# Editing a nanobody against a DUF2188 domain-containing protein

The target is a DUF2188 domain-containing protein from Hyphomicrobiales.

Target sequence: MGKNQHVVSHGERWAVKAEGDSQPLAVYKTQSEAWEKAKSIARKERTEALLHGRDGVIRARNTYGHDPRRVKG

Starting nanobody, numbered sequentially along the chain: QVQLVESGGGLVQAGGSLRLSCTASGRTSDIKAMAWFRQAPGKERDRVSAIFLGLGLTWYHDSVKGRFTISRDNAKNTVYLQMNSLKPEDTAVYYCAAAETFGPADEDDIDYWGQGTQVTVSS

Co-folded model of the target and the binder:
Amino acid sequence: MGKNQHVVSHGERWAVKAEGDSQPLAVYKTQSEAWEKAKSIARKERTEALLHGRDGVIRARNTYGHDPRRVKG
Amino acid sequence: QVQLVESGGGLVQAGGSLRLSCTASGRTSDIKAMAWFRQAPGKERDRVSAIFLGLGLTWYHDSVKGRFTISRDNAKNTVYLQMNSLKPEDTAVYYCAAAETFGPADEDDIDYWGQGTQVTVSS
């Protein structure tokens, strides 16, 4: 069961964290590097990637999971 | 340019302990992170633990938290994985890995791999 991936600031760097985990999965120099990695993991796991700005506001969200709207037709 | 040599694998009964070692040689000054991965038969290779050199950070997979400890001896360019309370599901080939970035989130981030060492936990 895959987890959503969050990109958050980490000092002057950027961390990728699995949802519900306080440990950084990885730490990157730039937001762009962290965002690309979070999207890659979320795509493989069919979950979401969420990009948080330094102010904590979600700036981007990419969804790679199943599409529940398909069932409704 | 960097060689990683693992040791310490073997056969152990459930509940037992093993200590894996990985010694890096060559141009090691560019290494920013080291990690342990494992691959059980028929499964994908998964990251078990990582140490982010110079950041004071470590990472553990949920399945090993509280049982496994990653550490480093800077003087010997050696990273250890202390594995306690071993379970049969820990049976796998364990690989030492090193990256020139702080981001070894998965296999794609790895610049250097060791040859692997077998850990077998009998019930």

All structures and effects on binding described here are computed, so they are plausible estimates rather than measurements.

## Candidate 1

The edits are p.Trp59His + p.Ala105Trp. In the binder's CDR2 loop, Trp59 lies against target Gln23 and Leu25, while Ala105 in CDR3 touches target Leu25 and Lys37.

Predicted binding is greatly reduced, and the starting design remains the current lead. No reliable binding geometry emerges. Histidine may cover too little surface, or tryptophan may crowd the space that alanine occupies.

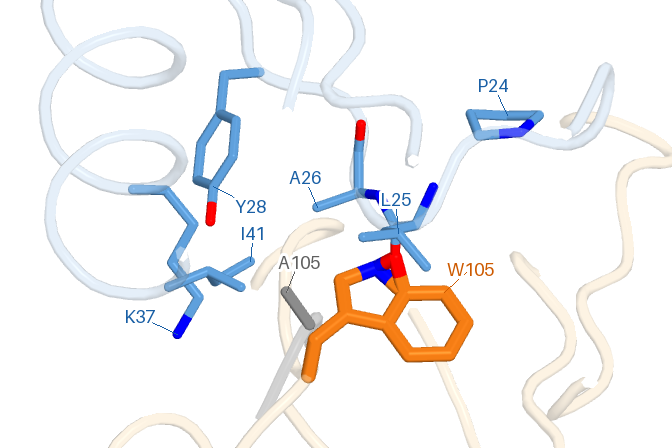
The p.Ala105Trp edit, with the old side chain in gray, the new one in orange, and target residues including Leu25 and Lys37 in blue. Throughout, dashed lines are the polar contacts of just the one model drawn; only those that persist from model to model count as bonds in the text.

## Candidate 2

This candidate carries p.Leu55Val + p.Gly103Tyr. Leu55 in CDR2 rests against target Arg13 and Val27, and the backbone of Gly103 in CDR3 hydrogen-bonds to target Tyr28.

The pair is predicted to bind far worse and is dropped. The binder's placement becomes uncertain. Valine may lack leucine's reach, and a ring may not fit where there was no side chain.

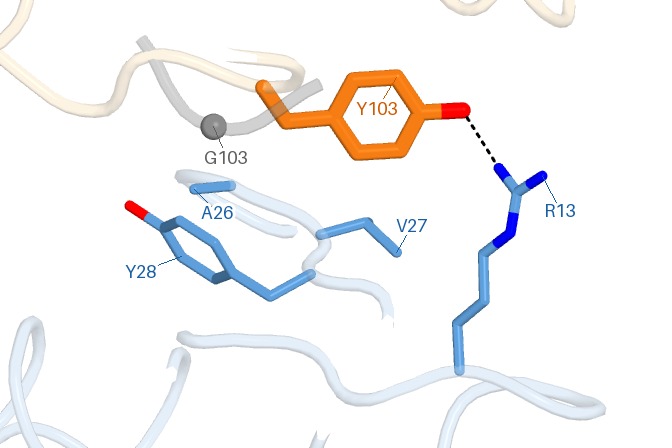
The p.Gly103Tyr edit with target Arg13, Ala26, Val27 and Tyr28.

## Candidate 3

In p.Leu55Trp + p.Asp106Lys + p.Asp108Pro, the leucine beside target Arg13 and Val27 changes along with two CDR3 acids. Binder Asp106 forms salt bridges with target Lys37 and Lys44, and binder Asp108 pairs with Lys44.

Predicted affinity falls sharply, so the current lead stands. The complex cannot be modelled with confidence. Charge repulsion is a plausible contributor, since a lysine replaces an acid that faces the target's lysines.

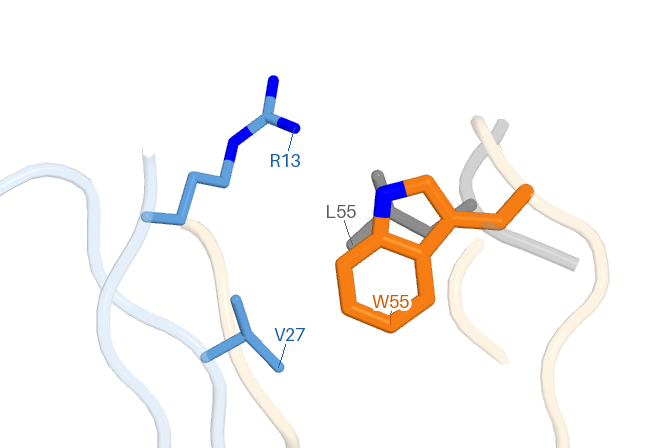
The p.Leu55Trp edit, overlaid on the earlier design's pose, with target Arg13 and Val27.

## Candidate 4

Here the edits are p.Leu55Met + p.Trp59Gln + p.Asp106Ser. On the target, the leucine contacts Arg13 and Val27, the tryptophan covers Gln23 and Leu25, and the aspartate pairs with Lys37 and Lys44.

The modelled interaction gets much weaker, and none of the edits is kept. The new contacts are uncertain, but losing both an aromatic face and a complementary charge could account for the decline.

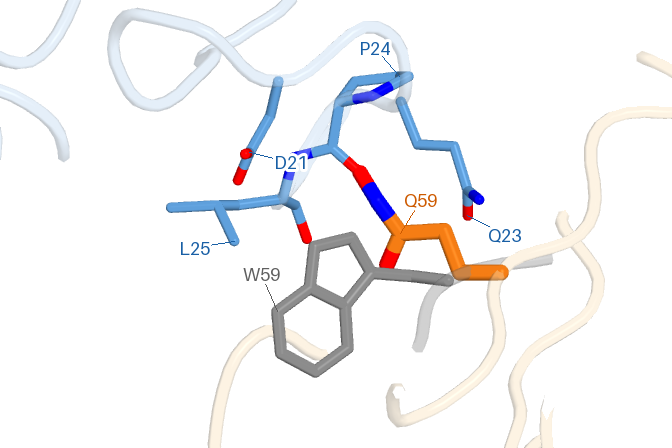
The p.Trp59Gln edit with target Asp21, Gln23, Pro24 and Leu25.

## Candidate 5

CDR3 receives p.Phe102His + p.Gly103Asn + p.Asp108Glu. The phenylalanine leans on target Val27, the glycine backbone bonds to target Tyr28, and the aspartate pairs with target Lys44.

The candidate underperforms the current lead in silico and is set aside. It has no well-defined position on the target. Glutamate preserves the charge, so the polar replacements at 102 and 103 are suspects, although neither is tested alone.

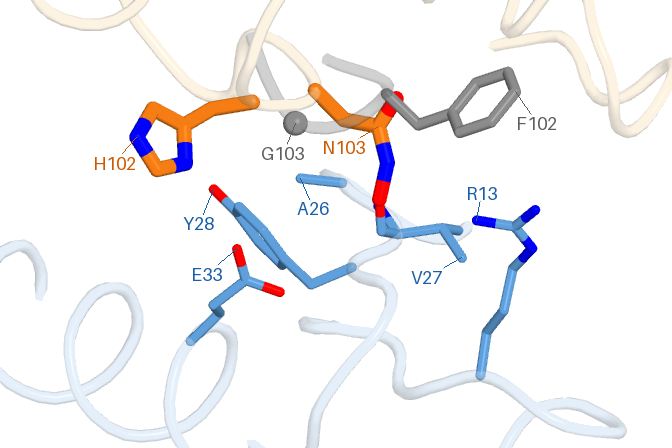
The p.Phe102His + p.Gly103Asn edits with target Ala26, Val27 and Tyr28.

## Candidate 6

The combination p.Phe102Tyr + p.Gly103Ser + p.Asp106Val alters the ring on target Val27, the glycine bonded to target Tyr28, and the acid facing target Lys37 and Lys44.

Predicted binding is greatly improved, and this becomes the current lead. Binder Tyr102 still lies on target Val27 and adds a backbone-to-backbone hydrogen bond with it. Binder Ser103 settles against target Ala26, while the new valine only grazes target Leu25 and Ile41. Binder Arg47 loses its hydrogen bond to the target Leu25 backbone, and binder Ala105 leaves target Lys37. A closer fit along the target's strand may outweigh the lost salt bridges, but no single edit can take the credit.

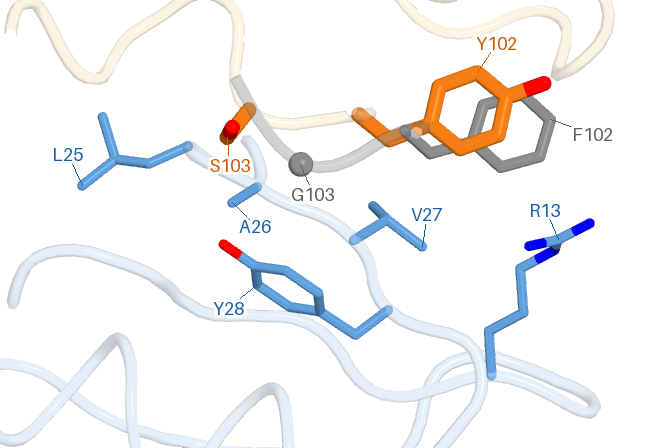
The p.Phe102Tyr + p.Gly103Ser edits with target Leu25 through Tyr28.

## Candidate 7

A single edit, p.Pro104Leu, replaces a CDR3 proline that only brushes target Leu25.

Predicted affinity falls, and proline stays. The backbones of binder Leu104 and Ala105 now hydrogen-bond to that of target Leu25, binder Arg47 touches the same residue, and binder Trp59 bonds to target Asp21. However, binder Phe52 loses its packing against target Val27, as does binder Ala105 against Leu25. The contacts alone do not explain the result; proline's rigidity may help hold the loop in shape.

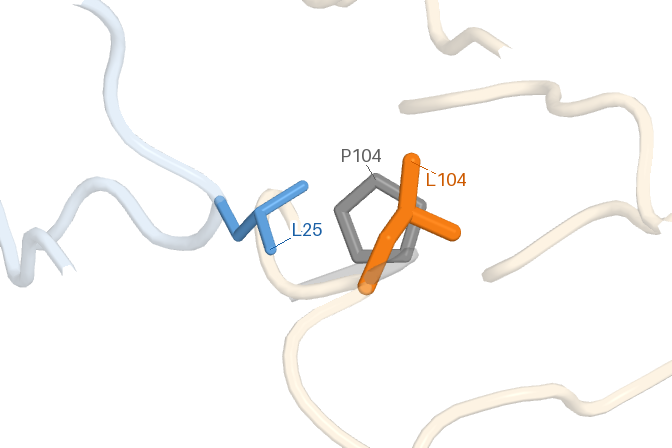
The p.Pro104Leu edit with target Leu25.

## Candidate 8

The edits p.Ala99Gly + p.Val106Asp both lie in CDR3. Ala99 has no consistent contact with the target, and Val106 sits loosely by target Leu25 and Ile41.

The modelled interaction gets stronger, and both edits enter the current lead. The restored aspartate lies against target Lys37 and forms a salt bridge with it, while binder Ser103 and Ala105 ease away from target Ala26 and Leu25, respectively. Charge pairing is the likelier explanation, though glycine could also adjust the loop.

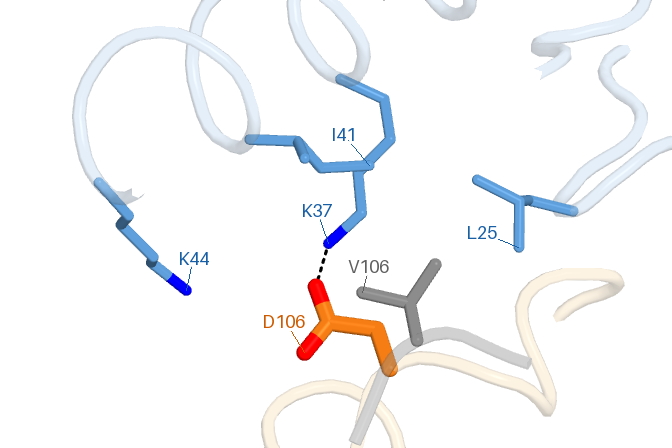
The p.Val106Asp edit with target Leu25, Lys37, Ile41 and Lys44.

## Candidate 9

This candidate introduces p.Phe52Thr + p.Ser103His. Phe52 in CDR2 spans target Leu25, Ala26 and Val27, while binder Ser103 lightly touches target Leu25, Ala26, Tyr28 and Lys37.

It is predicted to bind much worse and is discarded. No dependable arrangement of the complex is found. Threonine probably cannot cover the strand as a ring does, and histidine may be too bulky for the serine's place.

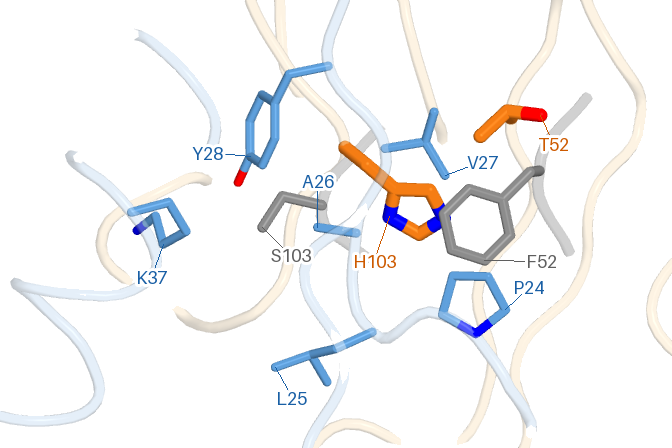
The p.Phe52Thr + p.Ser103His edits with target Leu25 through Tyr28.

## Candidate 10

With p.Tyr102Leu + p.Pro104Glu + p.Asp108Pro, the binder exchanges its tyrosine on target Val27, its proline near target Leu25 and an acid paired with target Lys44.

Predicted binding is severely reduced, leaving the current lead in place. The new contacts cannot be assigned reliably. Removing one proline and introducing another may reshape CDR3, in addition to the loss of a ring and a salt bridge.

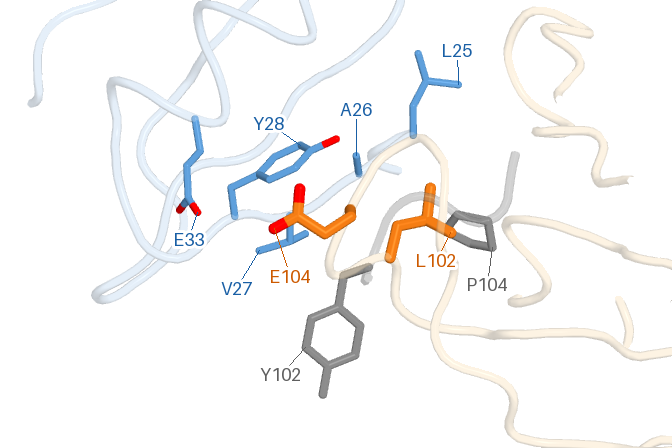
The p.Tyr102Leu + p.Pro104Glu edits with target Leu25, Val27 and Glu33.

## Candidate 11

The edit p.Ala105Val enlarges a CDR3 residue that now makes only glancing contact with target Leu25.

Predicted affinity rises, and valine joins the current lead. It fits against target Leu25, and its extra methyl groups probably close a small hydrophobic gap. A small gap would also be consistent with the result for the much larger tryptophan in candidate 1.

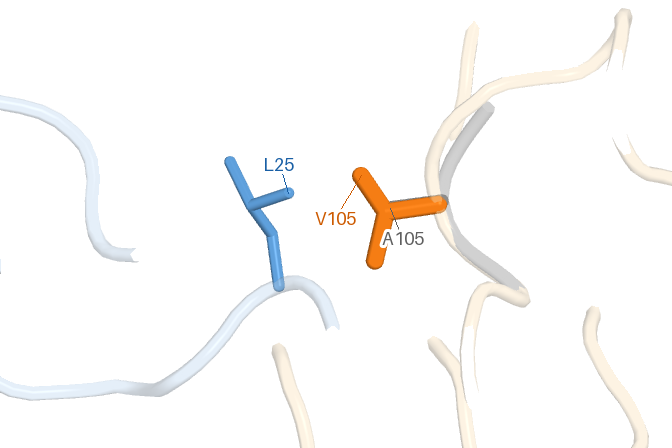
The p.Ala105Val edit with target Leu25.

## Candidate 12

In p.Asp106Ile + p.Asp109Tyr, two CDR3 acids become neutral. In the current lead, Asp106 pairs with target Lys37 and Lys44, and Asp109 with target Lys37.

The candidate underperforms by a wide margin in silico, so the acids stay. The isoleucine contacts target Leu25, Lys37 and Ile41, and the tyrosine both touches and hydrogen-bonds to Lys37. Binder Ser103 gains a hydrogen bond to target Tyr28. These neutral contacts apparently cannot replace salt bridges to the target's positively charged helix.

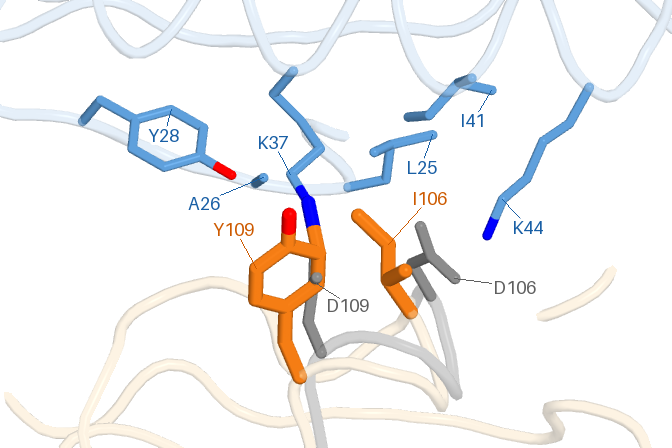
The p.Asp106Ile + p.Asp109Tyr edits with target Leu25, Lys37, Ile41 and Lys44.

## Candidate 13

The edits p.Phe52Trp + p.Tyr102Trp + p.Ser103Phe all add bulk. Binder Phe52 covers target Leu25 through Val27, binder Tyr102 lies on Val27, and binder Ser103 skims the same strand and target Lys37.

The modelled interaction gets far weaker, and the edits are not retained. The binder has no clear placement, perhaps because the larger rings keep it from approaching the strand.

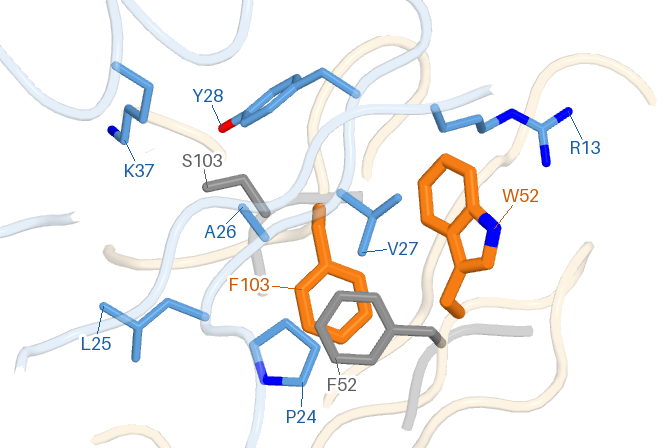
The p.Phe52Trp + p.Ser103Phe edits with target Leu25 through Tyr28.

## Candidate 14

The edit p.Tyr102Glu replaces the CDR3 residue that rests on target Val27 and bonds to its backbone.

Predicted binding is essentially unchanged, and the current lead keeps tyrosine. Glutamate preserves the backbone hydrogen bond and trades the packing for a salt bridge with target Arg13. The two kinds of contact seem to be of similar value here.

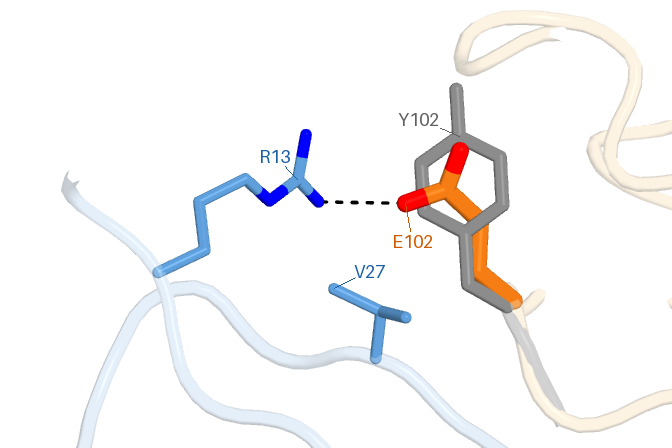
The p.Tyr102Glu edit with target Arg13 and Val27.

## Candidate 15

This candidate combines p.Leu55Pro + p.Tyr102Ser + p.Pro104Asn. On the target, the leucine meets Arg13 and Val27, the tyrosine holds Val27, and the proline grazes Leu25.

Predicted affinity falls steeply, and nothing is carried forward. The geometry is too uncertain to interpret. Shorter side chains may leave target Val27 uncovered, and the proline changes could disturb both loops.

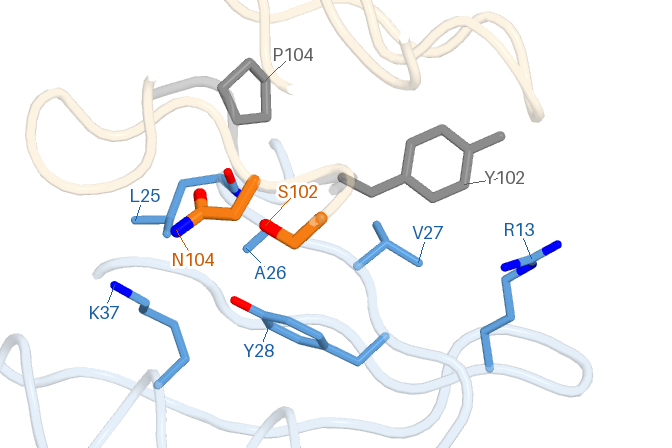
The p.Tyr102Ser + p.Pro104Asn edits, overlaid on the earlier design's pose, with target Leu25 through Tyr28.

## Candidate 16

The edits are p.Leu55Val + p.Ser103Met + p.Asp106Trp. They affect the leucine on target Arg13 and Val27, the serine beside the target's strand, and the acid paired with target Lys37 and Lys44.

The candidate is predicted to bind far worse than the current lead and is dropped. No trustworthy complex results. Lost charge and crowding in CDR3 are plausible causes, as is valine's shorter reach.

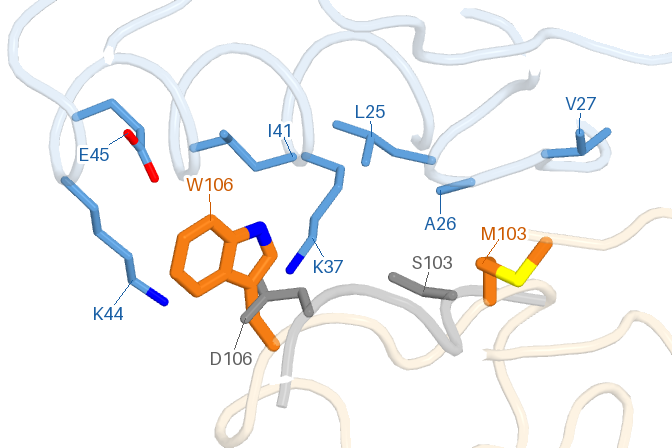
The p.Ser103Met + p.Asp106Trp edits with target Leu25, Ala26, Lys37 and Lys44.

## Candidate 17

The edit p.Ser103Gly restores the starting residue at a CDR3 position in faint contact with target Leu25, Ala26, Tyr28 and Lys37.

Predicted binding is greatly reduced, so serine stays. Glycine only brushes target Ala26 through Tyr28. Binder Arg47 regains its bond to the target Leu25 backbone, and binder Val105 reaches target Lys37. However, binder Phe52 loses target Leu25 and Val27, and binder Asp108 loses its salt bridge with target Lys44. This isolated edit suggests that serine matters by positioning other residues.

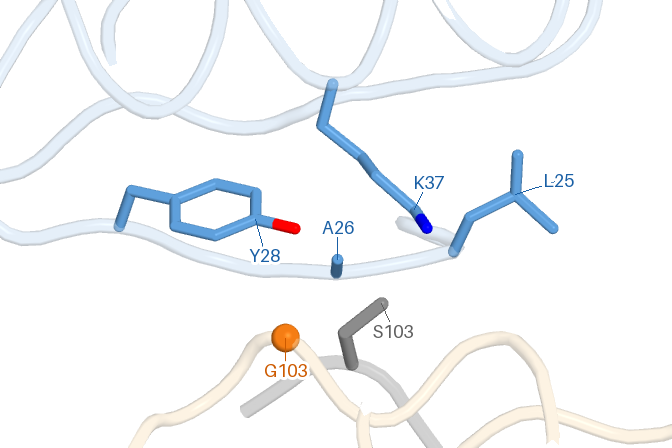
The p.Ser103Gly edit with target Leu25, Ala26, Tyr28 and Lys37.

## The final design and what the predictions favor

The best design is candidate 11, which carries p.Ala99Gly + p.Phe102Tyr + p.Gly103Ser + p.Ala105Val and is predicted to bind far better than the start.

Final sequence: QVQLVESGGGLVQAGGSLRLSCTASGRTSDIKAMAWFRQAPGKERDRVSAIFLGLGLTWYHDSVKGRFTISRDNAKNTVYLQMNSLKPEDTAVYYCAAGETYSPVDEDDIDYWGQGTQVTVSS

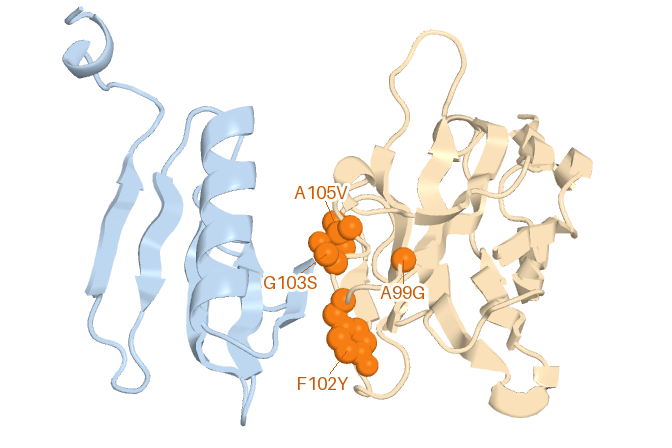
The final complex, with the target in pale blue, the binder in pale orange, and side chains that differ from the start as orange spheres.

The predictions favor a close fit along the target strand from Leu25 to Val27. The binder covers it with aromatic Phe52 and Trp59 and aliphatic Leu55 and Val105. Binder position 102 bonds to the strand's backbone and accepts tyrosine or glutamate, while Ser103 and Pro104 appear to set the loop's shape despite little direct contact. Binder Leu57 on target His10, and the backbone bond from binder Tyr60 to target Gln23, extend the interface but are untested.

Opposite target Lys37 and Lys44, the predictions favor acids at binder positions 106, 108 and 109, although candidate 6 shows that losing Asp106 can be offset.

Single edits argue against glycine at binder position 103 and leucine at 104. Combined edits argue, less directly, against bulky residues at 103 or 105, replacing the hydrophobic CDR2 residues at 52, 55 and 59, and removing several CDR3 acids at once.